# Side-chain swaps in an antibody Fv modelled against BamE

The starting design was an antibody Fv, with a heavy chain (HC) and a light chain (LC), modelled on the outer membrane protein assembly factor BamE from Desulfosediminicola.

Target sequence: MKIYPLIGFDDIQFGYTRTQVQDILGDPSFSEIIEFPDGGSTDSWIYEDSGIELNFDSEEKFRLTRITFSSENAQFEGVCVIGKSEKELLQKFPQLFLDESADEFGKSYEYPEKEASFWFVDGKVANFTLFVPFDDSGKNIIWPK

Starting Fv: VH: QVQLVQSGAELKKPGSSVKVSCKASGYTITSNIMNWVKQAPGQGLEWIGRIFASRGYIHYNQDFKDKATLTVDKSTNTAYMELSSLRSEDTAVYYCARNNENGAFDWGQGTLVTVSS VL: DIQMTQSPSTLSASVGDRVTITCKASENIIISLSWYQQKPGKAPKLLIYGADNLETGVPSRFSGSGSGTDFTLTISSLQPDDFATYYCGQNEKIPLTFGQGTKVEVK

Numbering is sequential along each chain, and residues without an HC or LC prefix belong to BamE. CDR-H2 lay against Phe97, Pro112, Glu113 and Glu115, while CDR-H1 and the HC framework reached Asp136. CDR-L1 covered the helix bearing Glu86, Lys87, Leu90 and Gln91. CDR-H3, CDR-L3 and the LC framework met the loop running from Pro94 to Glu100.

All structures were predicted, and every binding outcome was computed from them rather than measured. Each trial was built on and compared with the incumbent, the best design up to that point.

## Trial 1: HC Ser54Arg and LC Asn91Tyr

HC Ser54 grazed the Asp136 loop, and LC Asn91 only brushed Pro94, Leu96 and Phe97. Predicted binding was essentially unchanged, and the starting design stayed. HC Arg54 formed a salt bridge with Glu115 and hydrogen-bonded to the Glu113 backbone, as LC Tyr91 did to the Pro94 backbone. The cost of desolvating these polar groups may have offset the new bonds.

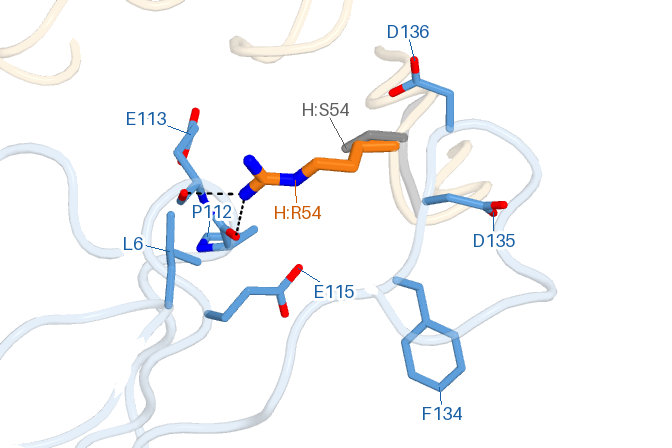
HC Ser54Arg near BamE Glu113, Glu115 and Asp136, with the old side chain gray, the new one orange and target residues blue. Each close-up shows one of several predicted models, with close polar atoms joined by dashes; a bond that most other predictions lack is treated as absent in the text.

## Trial 2: HC Ile33Leu and LC Ile31Leu

HC Ile33 skimmed Phe97, Pro112 and Glu113, while LC Ile31 packed against Lys87, Leu90 and Gln91. The modelled interaction got weaker, and the pair was dropped. HC Leu33 gained packing and a backbone hydrogen bond with Glu113, but LC Leu31 lost Leu90, and LC Ile94 lost its backbone bond to Glu100. Leucine's different branching may have fitted the helix less well.

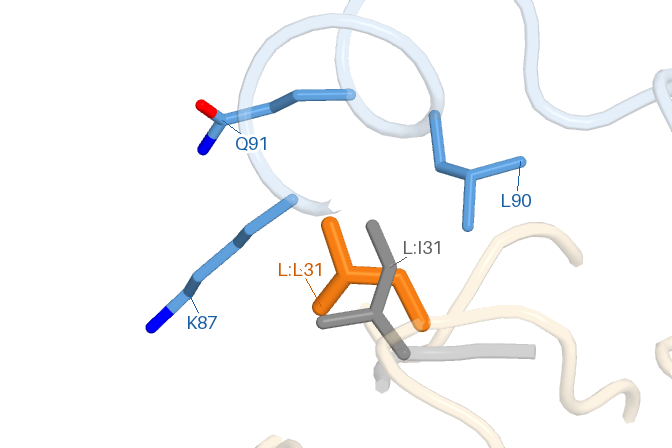
LC Ile31Leu beside BamE Lys87, Leu90 and Gln91.

## Trial 3: HC Tyr57Glu and LC Tyr49His

HC Tyr57 rested on Phe97 and Pro112, and LC Tyr49 on Pro94. Predicted binding was far weaker, so both tyrosines stayed. The variant could not be placed with confidence. Aromatic rings stack well on proline, and losing either tyrosine could have mattered, as could adding a carboxylate near an acidic surface.

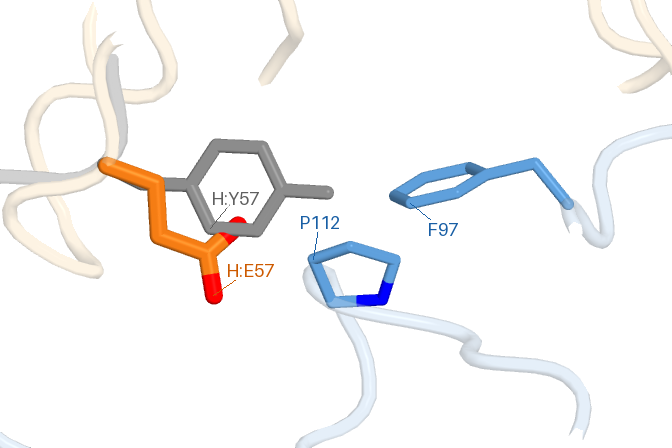
HC Tyr57Glu, overlaid on the earlier pose, with BamE Phe97 and Pro112.

## Trial 4: HC Thr30Ala and LC Glu92His

HC Thr30 touched Asp136. LC Glu92 packed against and hydrogen-bonded to Tyr109, but sat near the like-charged Glu86. The modelled interaction held level, and neither swap was kept. LC His92 packed against Leu98 and Tyr109 and made a backbone-to-backbone hydrogen bond with Leu98. HC Ala30 had no lasting contact, and the LC Ile94 bond to Glu100 disappeared, so gains and losses may have cancelled.

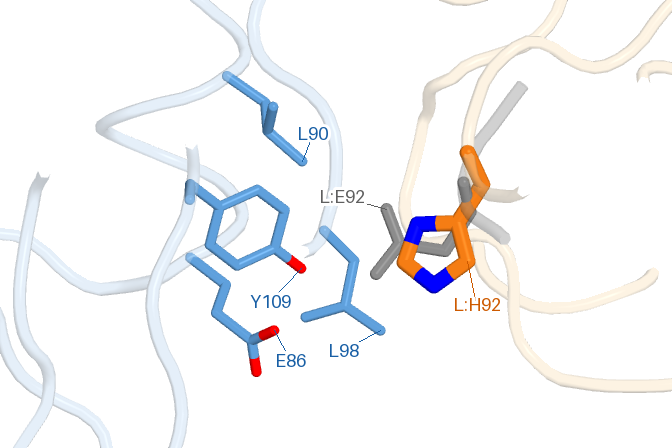
LC Glu92His among BamE Glu86, Leu90, Leu98 and Tyr109.

## Trial 5: HC Met34Ile and HC Asn99Glu

Neither original residue made a consistent contact with BamE. The swaps left predicted binding much weaker and were discarded. No reliable pose emerged, and contacts could not explain the loss. These positions may support the shape of the HC loops.

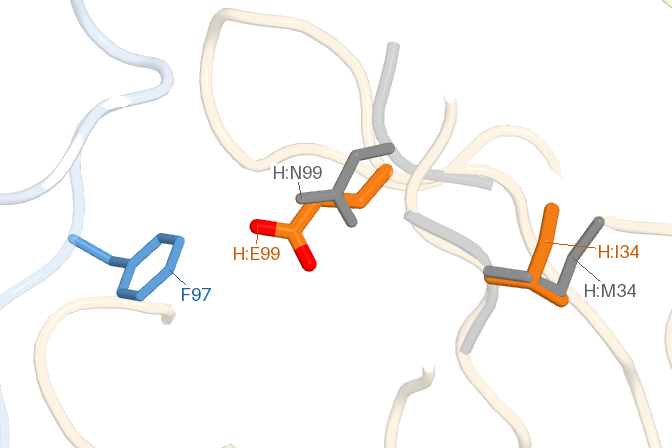
HC Met34Ile and HC Asn99Glu, overlaid on the earlier pose, with BamE Phe97.

## Trial 6: LC Glu92His and LC Ile94Lys

LC Glu92 lay against Tyr109 near Glu86, and LC Ile94 met Glu100 through packing and a backbone hydrogen bond. The modelled interaction got stronger, and this variant became the incumbent.

LC His92 again engaged Leu98 and Tyr109, while LC Lys94 packed against Glu100 without a salt bridge. LC Asn91 gained a bond to the Pro94 backbone and HC Ile33 reached Glu113, although HC Thr30 left Asp136. A less negative CDR-L3 probably suited its acidic neighbours, but neither swap was tested alone.

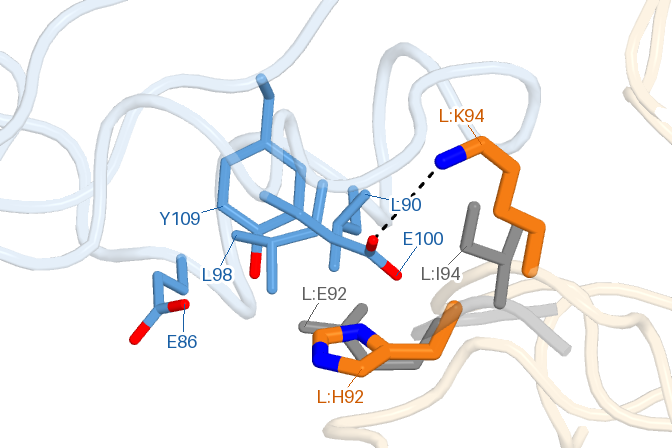
LC Glu92His and LC Ile94Lys with BamE Glu86, Leu98, Glu100 and Tyr109.

## Trial 7: HC Gly56Asp and LC Tyr49Arg

HC Gly56 skirted Asp136, Ser137 and Gly138, and LC Tyr49 covered Pro94. Predicted binding weakened sharply, leaving the incumbent in place. HC Asp56 found no stable partner, and LC Arg49 only grazed Pro94. Losing the ring against proline was a plausible cause, though an acid near Asp136 may have contributed.

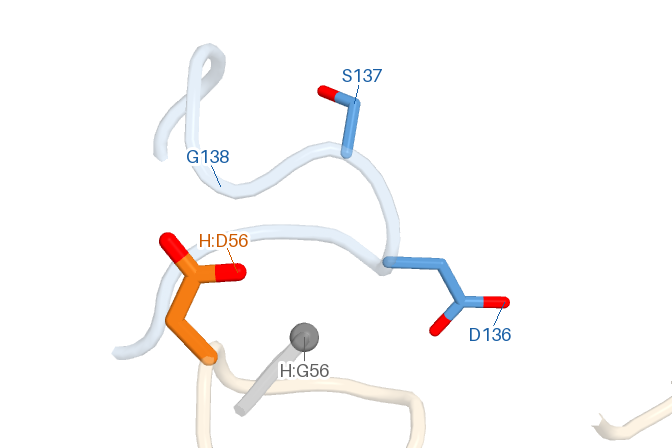
HC Gly56Asp near BamE Asp136, Ser137 and Gly138.

## Trial 8: HC Ser54Leu and LC Ile30Asp

HC Ser54 lightly touched Phe134, Asp135 and Asp136, while LC Ile30 packed against Glu86, Lys87 and Leu90. Far weaker predicted binding ruled the pair out. With no dependable pose, the cause was uncertain, but aspartate would have removed a hydrophobic contact with Leu90 and put negative charge beside Glu86.

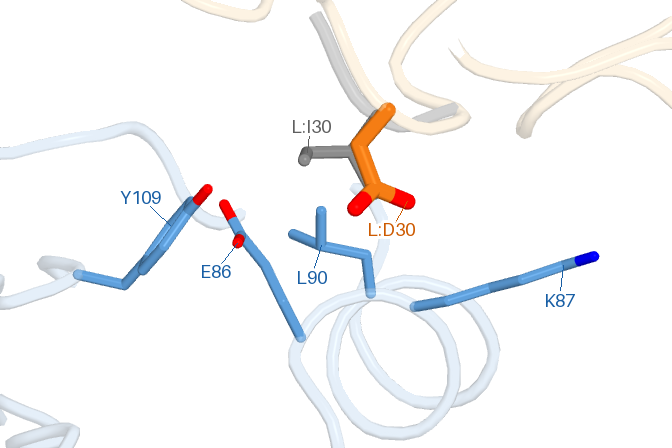
LC Ile30Asp with BamE Glu86, Lys87, Leu90 and Tyr109.

## Trial 9: LC Tyr49Ile

LC Tyr49, a framework residue, lay against Pro94. With this single swap the modelled interaction got weaker, so tyrosine was retained. LC Ile49 still packed there, and HC Asn102 even gained contacts with Pro94 and Gln95. Together with the histidine and arginine variants, this suggested that the proline preferred a broad aromatic face.

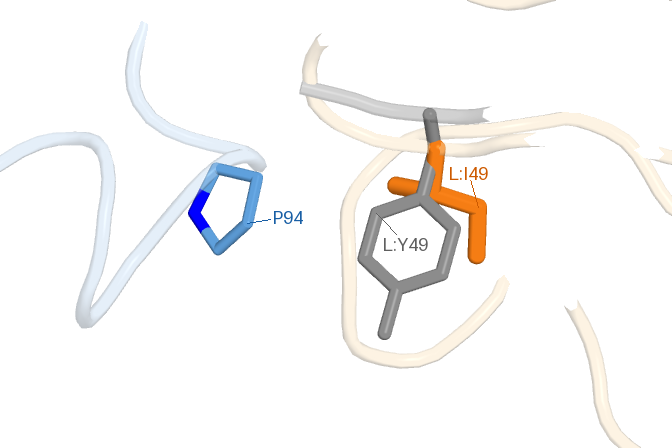
LC Tyr49Ile beside BamE Pro94.

## Trial 10: HC Ser54Gly and HC Gly56Glu

Both original residues sat at the fringe of the Asp136 loop. Predicted binding hardly moved, and the incumbent stood. HC Gly54 brushed Asp136, HC Glu56 made no persistent contact, and HC Arg55 stopped packing against Glu115. An acid at HC position 56 thus appeared tolerable, pointing to LC Tyr49Arg as the likelier problem in trial 7.

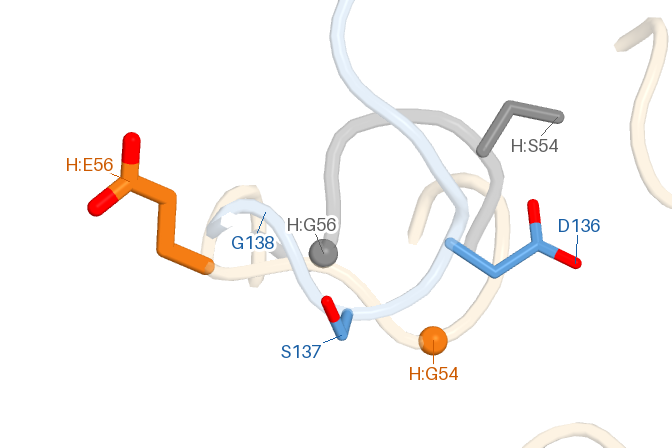
HC Ser54Gly and HC Gly56Glu near BamE Asp136, Ser137 and Gly138.

## Trial 11: LC His92Leu and LC Lys94Asn

LC His92 contacted Leu98 and Tyr109, and LC Lys94 touched Glu100. The modelled interaction was about as strong as before, and the swaps were not adopted. LC Leu92 kept the Leu98 backbone bond and Tyr109 packing, whereas LC Asn94 lost hold of Glu100. Removing the glutamate may therefore have mattered more in trial 6 than adding histidine or lysine specifically.

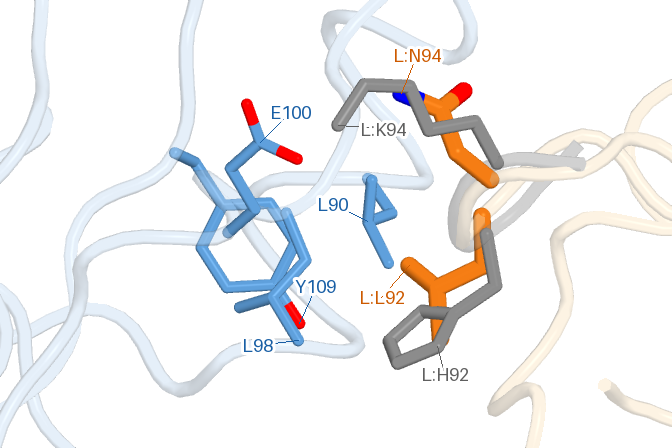
LC His92Leu and LC Lys94Asn with BamE Leu98, Glu100 and Tyr109.

## Trial 12: HC Arg50Trp and HC Gly103Ile

HC Arg50 packed against Phe97, and HC Gly103 just reached Pro94 and Gln95. Predicted binding was markedly weaker, and both swaps were rejected. HC Trp50 contacted Pro112 instead of Phe97, HC Ile103 pressed against Pro94 and Gln95, and HC Arg55 gained contacts. The added packing may not have repaid the loss of arginine against an aromatic ring, or of glycine's flexibility in CDR-H3.

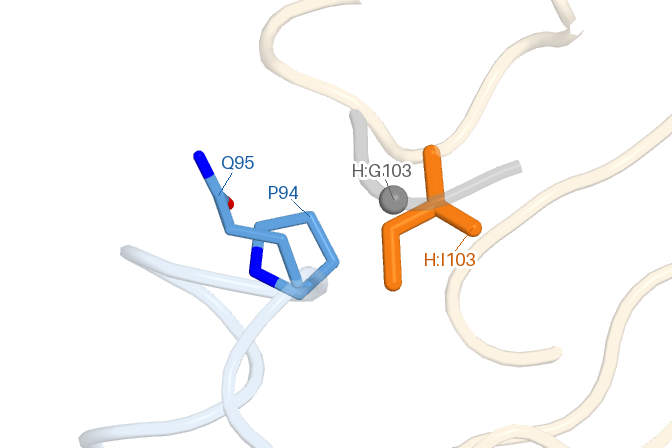
HC Gly103Ile beside BamE Pro94 and Gln95.

## Trial 13: HC Phe52Leu

HC Phe52 sat against Pro112 and Glu113. This swap alone made predicted binding stronger and was carried forward. HC Leu52 kept both contacts, while HC Arg55 gained a hydrogen bond to the Glu113 backbone and packing against Pro133. The smaller side chain may have let CDR-H2 settle closer.

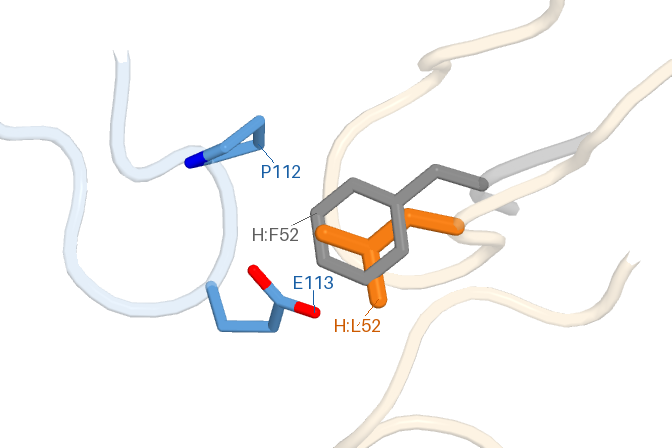
HC Phe52Leu beside BamE Pro112 and Glu113.

## Trial 14: HC Ile33Phe and HC Ser54Gly

HC Ile33 by now packed against Pro112 and Glu113, with a backbone hydrogen bond to the latter. HC Ser54 still only skimmed the Asp136 loop. The modelled interaction got stronger, and both swaps entered the incumbent.

HC Phe33 kept the packing without the bond. HC Gly54 and HC Arg55 made backbone hydrogen bonds to Asp136, and HC Arg55 also bonded to the Pro112 backbone while losing its packing against Glu115. The ring may have filled space freed by HC Phe52Leu, and glycine may have eased the turn toward Asp136, but their effects were not separated.

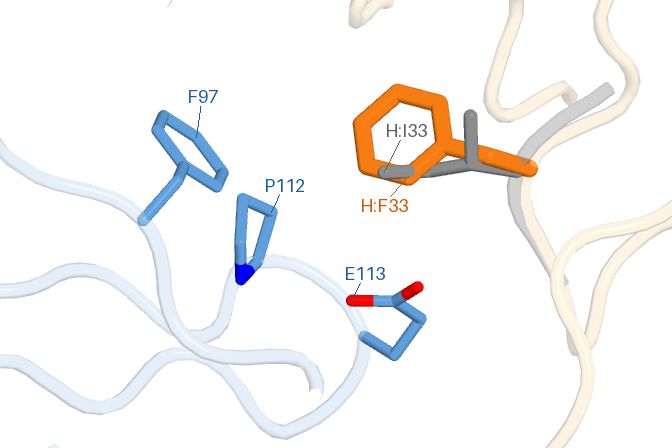
HC Ile33Phe with BamE Phe97, Pro112 and Glu113.

## Trial 15: LC Ile31Trp

LC Ile31 nestled against Lys87, Leu90 and Gln91. Predicted binding became much weaker, so isoleucine stayed. LC Trp31 kept those contacts and hydrogen-bonded to the Lys87 backbone, but LC His92 lost its packing against Leu98. The bulky indole may have shifted the LC on a surface that, as trial 2 also suggested, fitted isoleucine's shape.

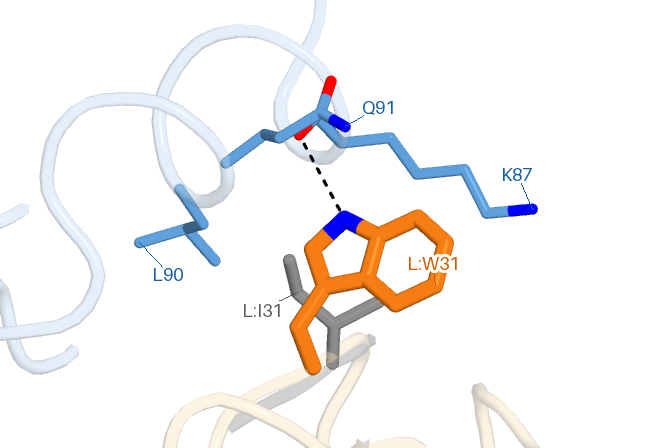
LC Ile31Trp beside BamE Lys87, Leu90 and Gln91.

## Trial 16: LC Ile30Tyr and LC Lys94Met

LC Ile30 lay against Glu86, Lys87 and Leu90, while LC Lys94 now only brushed Glu100. The modelled interaction got weaker, and the incumbent held. LC Tyr30 hydrogen-bonded to Glu86 but lost Lys87, and LC Met94 packed against Phe97. An exposed hydrogen bond may have been a poor trade for close aliphatic packing.

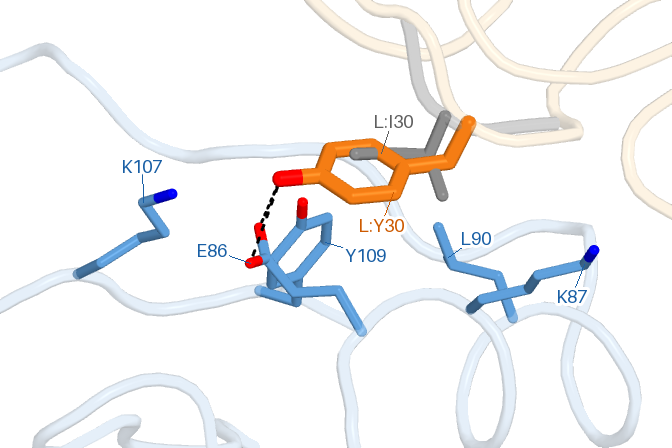
LC Ile30Tyr with BamE Glu86, Lys87, Leu90 and Tyr109.

## Trial 17: HC Asn102Thr and LC Ile30His

HC Asn102 grazed Pro94 and Gln95, and LC Ile30 spanned Glu86, Lys87 and Leu90. Weaker predicted binding meant that neither swap was kept. HC Thr102 remained peripheral, while LC His30, like tyrosine, bonded to Glu86 and gave up Lys87. The repeated pattern implicated the loss of LC Ile30, although it was never swapped alone.

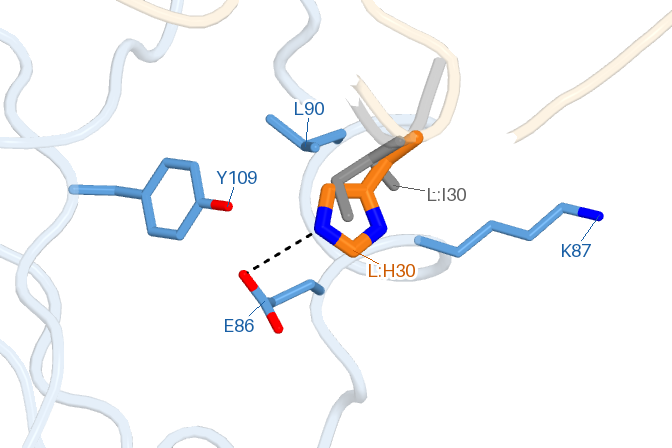
LC Ile30His with BamE Glu86, Lys87, Leu90 and Tyr109.

## The final design

The best design overall came from trial 14 and carried HC Ile33Phe, HC Phe52Leu, HC Ser54Gly, LC Glu92His and LC Ile94Lys. Its interface was modelled with confidence, and predicted binding was far stronger than at the start.

Final Fv: VH: QVQLVQSGAELKKPGSSVKVSCKASGYTITSNFMNWVKQAPGQGLEWIGRILAGRGYIHYNQDFKDKATLTVDKSTNTAYMELSSLRSEDTAVYYCARNNENGAFDWGQGTLVTVSS VL: DIQMTQSPSTLSASVGDRVTITCKASENIIISLSWYQQKPGKAPKLLIYGADNLETGVPSRFSGSGSGTDFTLTISSLQPDDFATYYCGQNHKKPLTFGQGTKVEVK

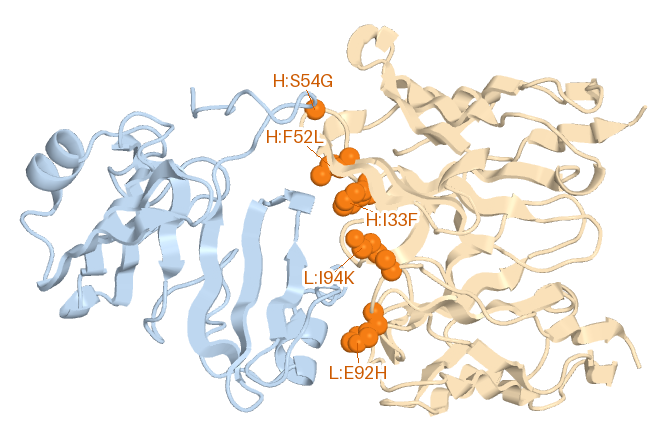
The final complex, with BamE pale blue, the Fv pale orange and side chains that differ from the start as orange spheres.

## What the predictions favored against BamE

Around Pro112 and Glu113, the predictions favored leucine over phenylalanine at HC position 52, then HC Phe33 together with HC Gly54. In that arrangement the backbone of HC residues 54 to 56 bonded to Asp136. HC Arg55 bonded to the target backbone and formed a salt bridge with Glu115, HC Tyr57 contacted Pro112 and Glu115, and HC Arg50 lay against Phe97.

On the LC side, they favored compact, beta-branched isoleucines at positions 30 and 31 against the Lys87 and Leu90 helix, and tyrosine at position 49 against Pro94. LC position 92 suited a non-acidic residue that packed against Tyr109 and bonded through its backbone to Leu98, while LC position 94 appeared more tolerant.

The models argued against acids near Glu86, rings in place of the CDR-L1 isoleucines and replacement of LC Tyr49. Paired swaps also advised caution at HC positions 34, 50, 57, 99 and 103. Extra contacts alone were a poor guide, since several variants gained hydrogen bonds or packing while predicted binding got weaker.